# Side-chain changes in an antibody Fv against an Acidithiobacillus carrier domain

The starting design was an antibody Fv that sat against a mostly helical face of a carrier domain-containing protein from Acidithiobacillus ferrivorans. All structures and outcomes described here came from computation, and none was measured in an experiment.

Target sequence: MSIPEDLRTTVLTSVANFLGGNPAAIKPESNLEEDLQLDSTDIVDIFVDLEKKLKISLTGVKFADLKTVNGLIEAVAARMPELLA

Starting design: VH: QVQLVQSGAEVKETGESLNISCKVSGNSFVYQYVSWVRQMPGNGLEWMGRILLEDGDTNYRPSFQGHVTISADKSTSTAYLQWRSLKASDTAMYYCARGYRRVPVPPTYGPPFDIWGQGTMVTVSS VL: EIVMTQSPLTLPVTPGAPASISCRSSQSLLEYLDLSFLDWYLQKPGQSPQLLIYLSIERASGVPDRFSGSGSGTDFTLKISRVEAEDVGVYYCMQRSSGYDFGQGTRLEIK

Predicted starting complex, target first:
Amino acid sequence: MSIPEDLRTTVLTSVANFLGGNPAAIKPESNLEEDLQLDSTDIVDIFVDLEKKLKISLTGVKFADLKTVNGLIEAVAARMPELLA
Amino acid sequence: QVQLVQSGAEVKETGESLNISCKVSGNSFVYQYVSWVRQMPGNGLEWMGRILLEDGDTNYRPSFQGHVTISADKSTSTAYLQWRSLKASDTAMYYCARGYRRVPVPPTYGPPFDIWGQGTMVTVSS
Amino acid sequence: EIVMTQSPLTLPVTPGAPASISCRSSQSLLEYLDLSFLDWYLQKPGQSPQLLIYLSIERASGVPDRFSGSGSGTDFTLKISRVEAEDVGVYYCMQRSSGYDFGQGTRLEIK
């Protein structure tokens, strides 16, 4: 299952908003905490923002499983199977 | 880097007004919430209310609403806690505490208090 | 609005021994990513409170790893694996799902 480009863009834009930066400059392999310096509070806030924008539930996603921007994108995509199908 | 510096101790009489301050110094590229927390002698911590420095939006614990006023001066990054008429039961240590957000979100929960002021002791004699 | 109940209220501990403090909320706290909106603060004698643990399990900057938080729903625990003299003070849990409510505090004492 491929992840739609508009979903990737939505997630990158949300992360970029918290960074005050350009979504195009964010690499998928960037570590959320070490490279982007987003703490657990920031990451929770990003998740809440994405839940609202995408009208999904991120229930069951664990913070310990999120390391990178790509991990965040994949976690979101896994919660959208009906919208992607 | 961010520090909260509070105004000095106050000794007052019942019925007097009082305004105490909390100055937030240091770099701020975030939305900063200043909360006021009361600690009565020999007692625990009690959240009184908060203000967003950016726009002055306030939220109070219902038991404090109408009894104190929380305000801010954005140009000096200073929050205030004000009484129009002090009571002996207002004798307490008052802390300011900062929480922050990178963007103005969400409505249901608040940030943790990552930085605290040194406290302002207020003594009200009857 | 949310009642936070701590136990014990006073905790005498031998230096080097573990300590455990319980915090129970009157209703389930908001949870995202298995992180509950529950913090722990320490007020050392004569000092302002300081953040120890946020989002139930996350250590604040500079907090030693002998401090750990756990729990979910209505039941939360702060553990100190080996108590040191500098750990003396009053520990407060605080919920921030809706407003802010502190527990009544647990005074940790060296005996």
């Amino acid at each position: 299952m491929s992840i739609p480009e508009d979903l990737r863009t939505t997630v990158l834009t949300s992360v970029a908003n918290f960074l005050g930066g350009n979504p195009a400059a964010i690499k998928p392999e960037s570590n959320l905490e070490e490279d982007l310096q987003l703490d657990s509070t920031d990451i929770v806030d990003i998740f809440v923002d994405l839940e609202k924008k995408l009208k999904i539930s991120l229930t069951g996603v664990k913070f310990a499983d999120l390391k990178t921007v790509n991990g965040l994108i994949e976690a979101v995509a896994a919660r959208m199977p009906e919208l992607l199908a | 880097q961010v520090q909260l510096v509070q105004s000095g101790a106050e000794v007052k009489e019942t019925g007097e007004s009082l305004n105490i301050s909390c100055k937030v110094s240091g770099n701020s590229f975030v939305y900063q919430y200043v909360s006021w927390v009361r600690q009565m002698p020999g007692n625990g911590l009690e959240w009184m209310g908060r203000i967003l420095l950016e726009d002055g939006d306030t939220n109070y614990r219902p038991s404090f609403q109408g009894h104190v006023t929380i305000s801010a001066d954005k140009s000096t990054s200073t929050a205030y806690l004000q009484w129009r008429s002090l009571k002996a039961s207002d004798t307490a240590m008052y802390y300011c505490a900062r929480g922050y957000r990178r963007v103005p979100v969400p409505p249901t929960y608040g940030p943790p208090f990552d930085i605290w002021g040194q406290g302002t002791m207020v003594t009200v004699s009857s | 609005e949310i009642v936070m109940t701590q136990s014990p209220l006073t905790l005498p501990v031998t230096p080097g021994a573990p300590a455990s403090i319980s915090c129970r909320s009157s209703q389930s706290l908001l949870e995202y990513l298995d992180l509950s909106f529950l913090d722990w603060y320490l007020q050392k004698p004569g000092q302002s409170p300081q953040l120890l643990i946020y989002l139930s399990i996350e250590r604040a900057s500079g907090v030693p790893d002998r401090f750990s938080g756990s729990g979910s729903g209505t039941d939360f625990t702060l553990k100190i694996s080996r108590v040191e003299a500098e750990d003396v003070g009053v520990y407060y849990c605080m919920q921030r799902s809706s407003g802010y409510d502190f527990g009544q505090g647990t005074r940790l004492e060296i005996k």

HC and LC mark the binder's heavy and light chains, numbered sequentially along each chain rather than by an antibody scheme. Residues without a chain label belong to the target.

In CDR-H3, HC Tyr100, HC Arg101 and HC Arg102 met the acidic Asp39, Asp45 and Asp42, respectively. CDR-L1 covered a hydrophobic patch around Val44, Phe47 and Phe63, while CDR-L2 rested on Ser40. Each mutant was built from and compared with the reference, the best design up to that point.

## 1. LC Y32F

LC Tyr32, in CDR-L1, packed against Val44, Phe47 and Val48. Replacing it with phenylalanine was computed to be highly unfavorable.

The mutant had no reliable binding pose. Only a hydroxyl had been removed, which suggested that a polar tip mattered here, although the tyrosine's contacts included no hydrogen bond to explain it.

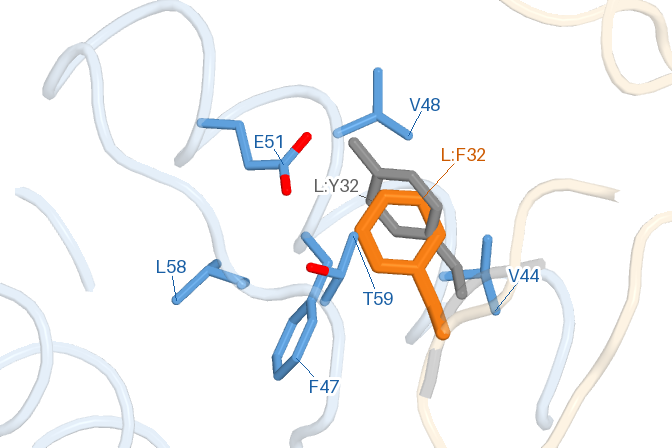
LC Y32F beside Val44, Phe47, Val48 and Glu51, with the old side chain in gray, the new one in orange and target residues in blue. Here and below, any dashes link polar atoms that lie close in one sampled model; a bond that most other predictions lack is treated as absent in the text.

## 2. HC V103Y and LC F37W

HC Val103 in CDR-H3 lay against Phe18, and LC Phe37 in CDR-L1 against Val44. Together these changes underperformed badly in silico.

The complex could not be modelled with confidence. Both side chains had grown, so crowding was plausible, but either could have been responsible.

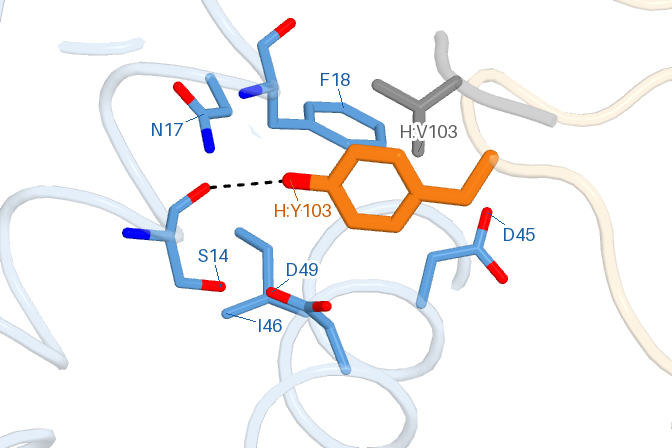
HC V103Y near Asn17, Phe18, Asp45 and Asp49.

## 3. LC Y32N and LC Y54M

LC Tyr32 covered Val44, Phe47 and Val48, while the framework residue LC Tyr54 only grazed Asp39, Ser40 and Thr41. This mutant was expected to be a weaker binder than the reference.

LC Asn32 merely brushed Val48 and Glu51, and LC Met54 scarcely reached Thr41, though HC Tyr109 gained packing on Val44. Asparagine was probably too short to replace the ring, but the methionine may also have contributed.

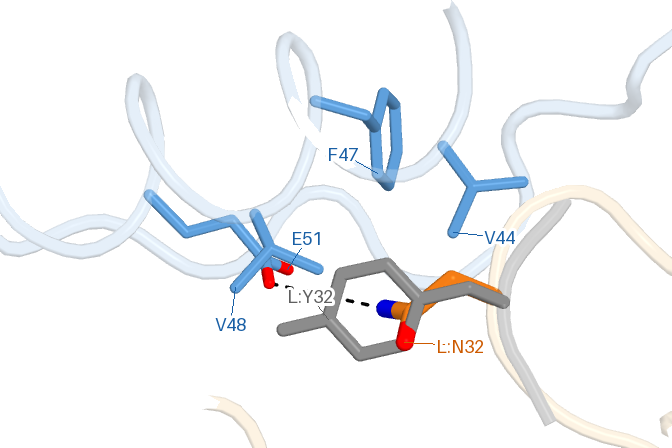
LC Y32N with Val44, Phe47, Val48 and Glu51.

## 4. HC Y100K and LC Y32E

HC Tyr100 in CDR-H3 hydrogen-bonded to Asp39, and LC Tyr32 sat on the helix bearing Val44, Phe47 and Val48. Making both charged was predicted to be severely damaging.

No dependable pose emerged. A glutamate close to Glu51 could have been repelled, although its effect was not separated from the lysine's.

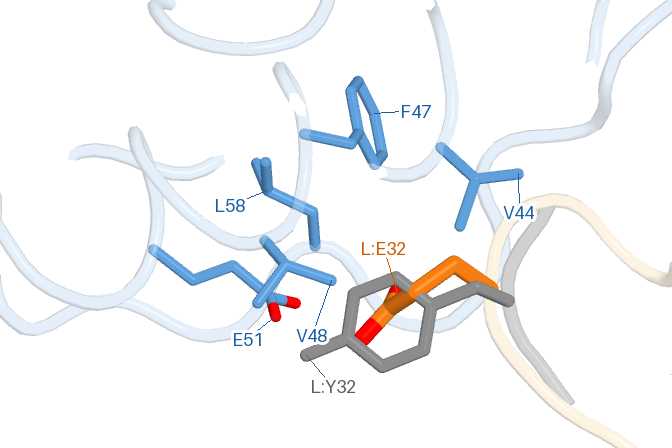
LC Y32E near Val44, Phe47, Val48 and Glu51.

## 5. HC Y109H

HC Tyr109 in CDR-H3 hydrogen-bonded to Asp45 and packed against Val48. The histidine version was far inferior by the score.

Its placement on the target was uncertain. The smaller, more polar ring presumably could not reach the aspartate and cover the valine as tyrosine had.

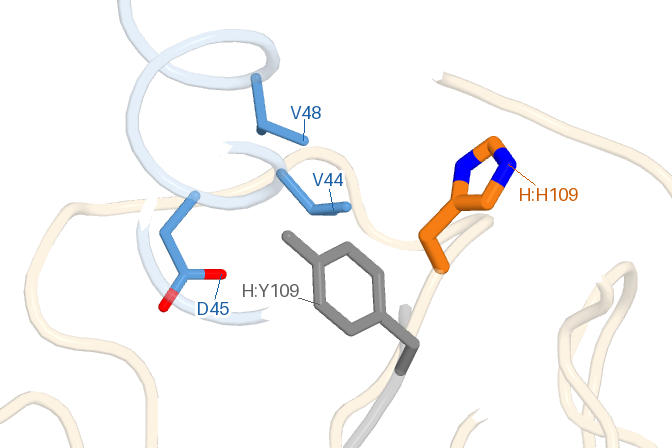
HC Y109H beside Val44, Asp45 and Val48.

## 6. HC P106T and LC D34S

HC Pro106 in CDR-H3 leaned on Val48, and LC Asp34 in CDR-L1 formed a salt bridge with Lys62. The pair was predicted to be tolerated, about level with the reference, and was not carried forward.

HC Thr106 only skimmed Lys52, LC Ser34 lightly touched Val61 and Lys62, and LC Tyr32 lost its packing on Phe47. The salt bridge appeared dispensable, perhaps because exposed ion pairs gain little over being surrounded by water.

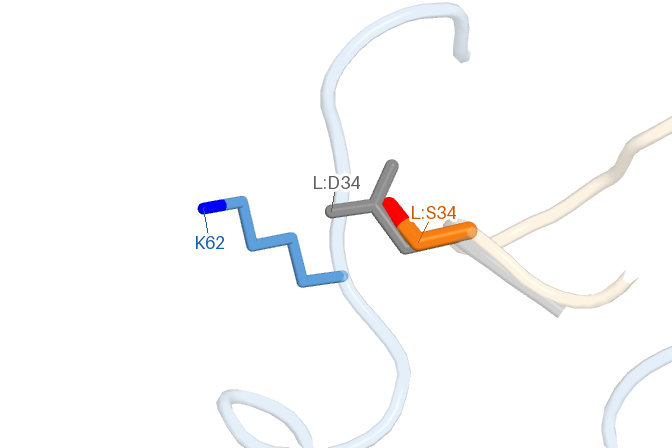
LC D34S next to Lys62.

## 7. HC Y109R and LC Y32I

Both tyrosines touched Val48, with HC Tyr109 also bonding to Asp45 and LC Tyr32 also contacting Val44 and Phe47. The mutant underperformed the reference in silico.

HC Arg109 stayed on Val48 but formed no salt bridge to replace the Asp45 hydrogen bond. LC Ile32 kept both valines and lost Phe47. Either loss could have explained the decline.

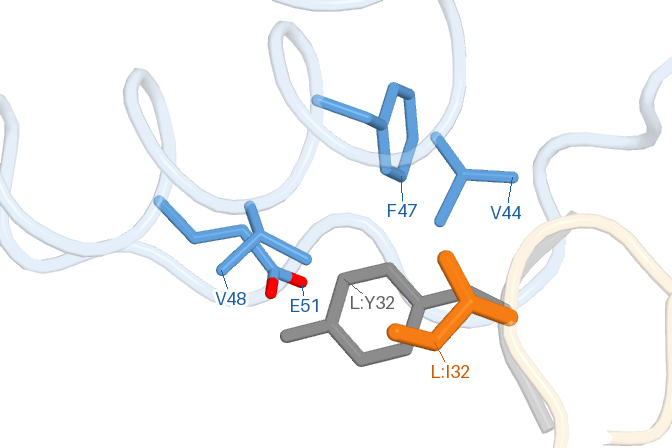
LC Y32I among Val44, Phe47, Val48 and Glu51.

## 8. LC Y32R

Here arginine alone replaced the tyrosine that lay across Val44, Phe47 and Val48. The change was predicted to be advantageous, and the mutant became the reference.

LC Arg32 gave up Val44 but still packed on Phe47 and Val48, and it added a salt bridge to Glu51. Its long hydrocarbon stem apparently served the hydrophobic surface while its charged tip reached the acid. Phenylalanine, asparagine, glutamate and isoleucine could not have offered that combination.

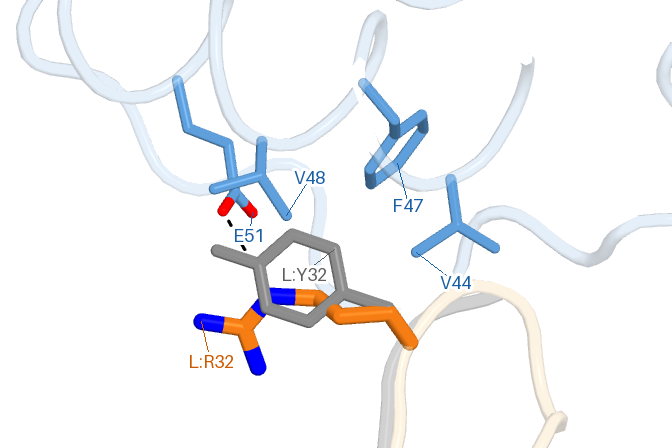
LC Y32R with Val44, Phe47, Val48 and Glu51.

## 9. HC Y109D and LC L33W

HC Tyr109 contacted Asp45 and Val48. LC Leu33 in CDR-L1 nestled among Ile43, Val44, Phe47, Val61, Lys62, Phe63 and Leu66, with a backbone-to-backbone hydrogen bond to Phe63. Changing both was computed to be strongly unfavorable.

No convincing complex was obtained. Aspartate would have faced the like-charged Asp45, and tryptophan may have overfilled the leucine's pocket.

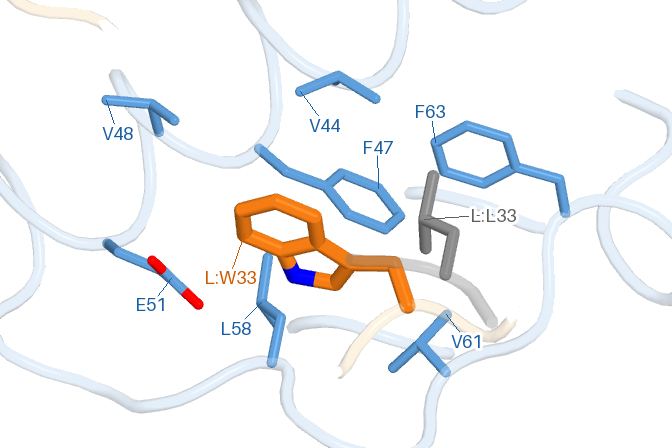
LC L33W near Val44, Phe47, Val61 and Phe63.

## 10. HC Y109R and LC L33G

These changes replaced the tyrosine bonded to Asp45 and the leucine seated between Phe47 and Phe63. The result was expected to be a much weaker binder.

The pose became unreliable. Glycine would have emptied the pocket and loosened the loop. HC Arg109 had been compatible with a defined pose in mutant 7, which cast suspicion on the glycine, although the backgrounds differed.

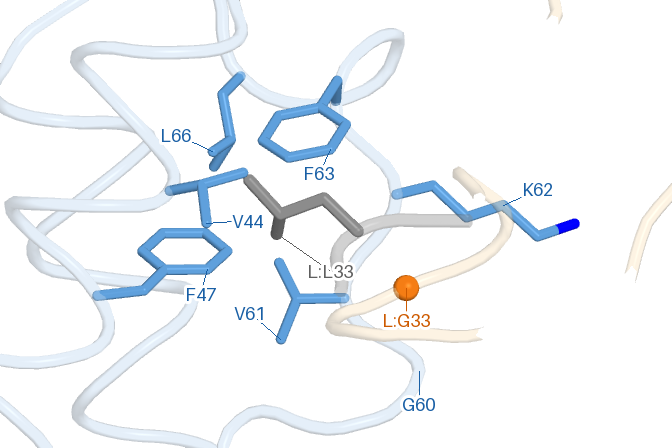
LC L33G amid Val44, Phe47, Val61, Phe63 and Leu66.

## 11. HC L52Y

HC Leu52 in CDR-H2 had no persistent contact with the target. Tyrosine there was inferior by the score.

It made no stable contact either, yet LC Arg32 lost its packing on Phe47. The effect was presumably indirect, and the contacts did not reveal how it arose.

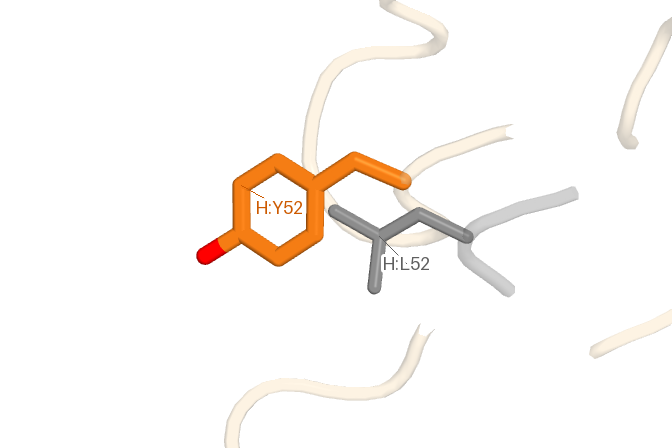
HC L52Y, with no target residue close enough to be drawn.

## 12. LC Y54L and LC E58I

LC Tyr54 lightly touched Asp39, Ser40 and Thr41. LC Glu58 in CDR-L2 packed against Ser40 and hydrogen-bonded to it. This mutant outperformed the reference in silico and replaced it.

LC Ile58 packed on Phe63, LC Leu54 just grazed Ser40 and Thr41, and LC Leu33 lost contact with Ile43. Extra hydrophobic burial may have outweighed the lost hydrogen bond. The glutamate had also lain near Glu33 in the starting design, so repulsion may have eased. Neither change was tested alone.

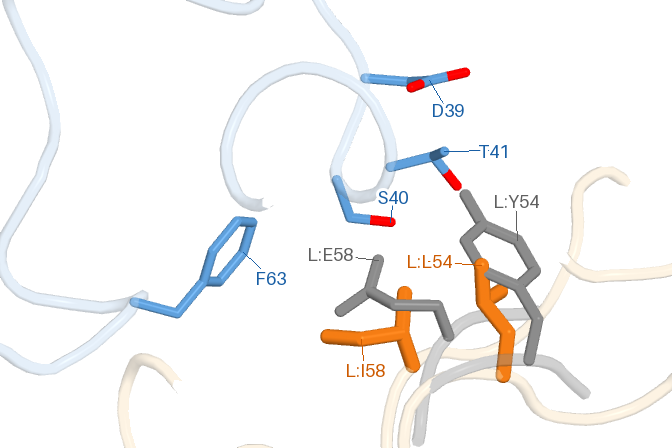
LC E58I and LC Y54L with Asp39, Ser40, Thr41 and Phe63.

## 13. LC L33Q and LC D34A

LC Leu33 filled the pocket lined by Val44, Phe47, Val61, Phe63 and Leu66, while LC Asp34 now packed against Lys62. The double change was predicted to be very damaging.

It yielded no trustworthy pose. Since LC Asp34 had been replaceable in mutant 6, the likelier cause was a polar amide in a hydrophobic pocket.

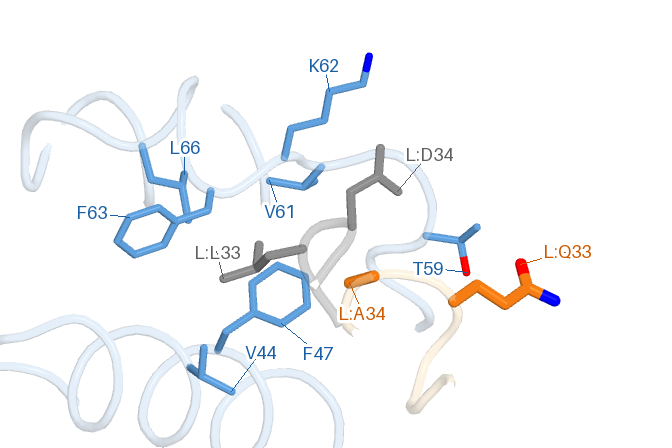
LC L33Q and LC D34A laid onto the reference's pose, near Phe47, Lys62, Phe63 and Leu66.

## 14. HC Y100R and HC P106A

HC Tyr100 hydrogen-bonded to Asp39, and HC Pro106 by now made only glancing contact with Lys52. The mutant was expected to be a stronger binder and became the new reference.

HC Arg100 formed salt bridges with Asp39 and Asp42. HC Ala106 still only brushed Lys52, while HC Val105 gained packing on Asp49. Arginine's broad, charged head probably suited the neighboring acids, though removing proline may also have let the loop settle. Lysine at this position had only been tried alongside LC Y32E, so the two bases could not be compared fairly.

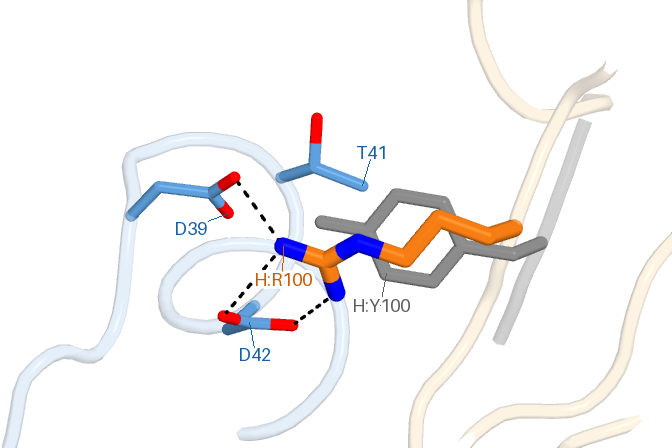
HC Y100R beside Asp39, Thr41 and Asp42.

## 15. HC F29K

HC Phe29 in CDR-H1 made no lasting target contact. Lysine was computed to be roughly neutral, and the reference stayed as it was.

The new side chain also failed to engage the target, suggesting that positive charge offered little without an acidic partner in reach.

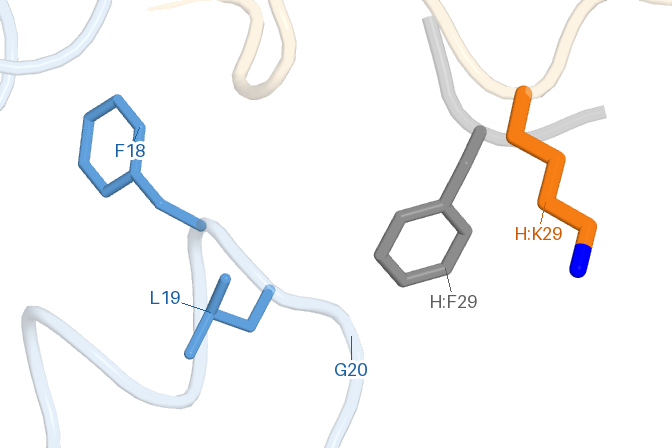
HC F29K in the vicinity of Phe18, Leu19 and Gly20.

## 16. HC Y109R and LC L33F

HC Tyr109 still contacted Asp45 and Val48, and LC Leu33 still occupied its pocket by Phe47 and Phe63. This combination underperformed by a wide margin in silico.

No binding mode could be assigned confidently. Phenylalanine is hydrophobic, but its rigid ring may have fitted poorly where branched leucine sat. The arginine could have shared the blame.

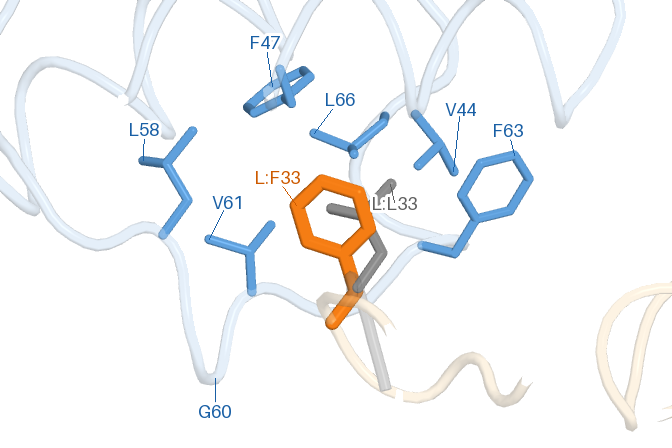
LC L33F near Val44, Phe47, Val61, Phe63 and Leu66.

## 17. LC L33D and LC D34T

LC Leu33 held the hydrophobic pocket and the backbone bond to Phe63, next to LC Asp34 on Lys62. The mutant was greatly inferior by the score.

Its pose was left unresolved. Burying an aspartate among nonpolar residues is costly and seemed the likeliest cause, though the threonine was not tested separately.

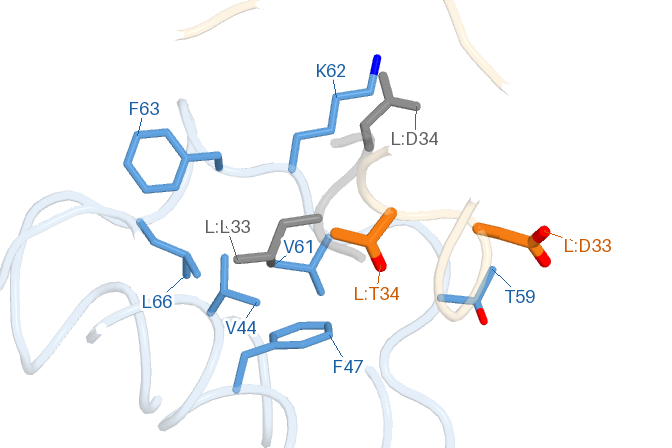
LC L33D and LC D34T laid onto the reference's pose, near Val44, Phe47, Lys62 and Phe63.

## The final design and what this target wants

The best design was mutant 14, carrying HC Y100R, HC P106A, LC Y32R, LC Y54L and LC E58I. It was far superior to the start by the score, with a confidently predicted interface.

Final design: VH: QVQLVQSGAEVKETGESLNISCKVSGNSFVYQYVSWVRQMPGNGLEWMGRILLEDGDTNYRPSFQGHVTISADKSTSTAYLQWRSLKASDTAMYYCARGRRRVPVAPTYGPPFDIWGQGTMVTVSS VL: EIVMTQSPLTLPVTPGAPASISCRSSQSLLERLDLSFLDWYLQKPGQSPQLLILLSIIRASGVPDRFSGSGSGTDFTLKISRVEAEDVGVYYCMQRSSGYDFGQGTRLEIK

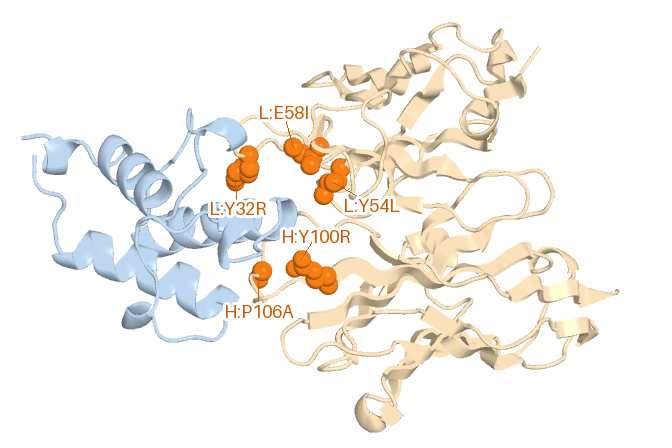
The whole final complex, with the target in pale blue, the binder in pale orange and side chains that differ from the start as orange spheres.

The predictions favored arginine where it could reach the target's acids: HC Arg100 at Asp39 and Asp42, and LC Arg32 at Glu51 with its stem over Phe47 and Val48. HC Arg101 at Asp45 and HC Arg102 at Asp42 followed the same pattern but were never varied. HC position 109 did best as tyrosine, bonding to Asp45 while covering Val48.

On the hydrophobic patch, the predictions favored leucine at LC position 33, with its backbone bonded to Phe63. Every mutant that replaced it fared far worse, although each carried a second change. LC Leu35 and LC Ile58 added nonpolar cover on Phe63, the latter introduced together with LC Leu54. HC Val103 on Phe18 and LC Phe37 on Val44 completed the packing, while HC positions 29 and 106 and LC position 34 appeared more forgiving.

The predictions argued against disturbing the leucine in its pocket, enlarging HC Val103 and LC Phe37 together, placing acids opposite Asp45 or Glu51, and putting a short or purely nonpolar side chain at LC position 32.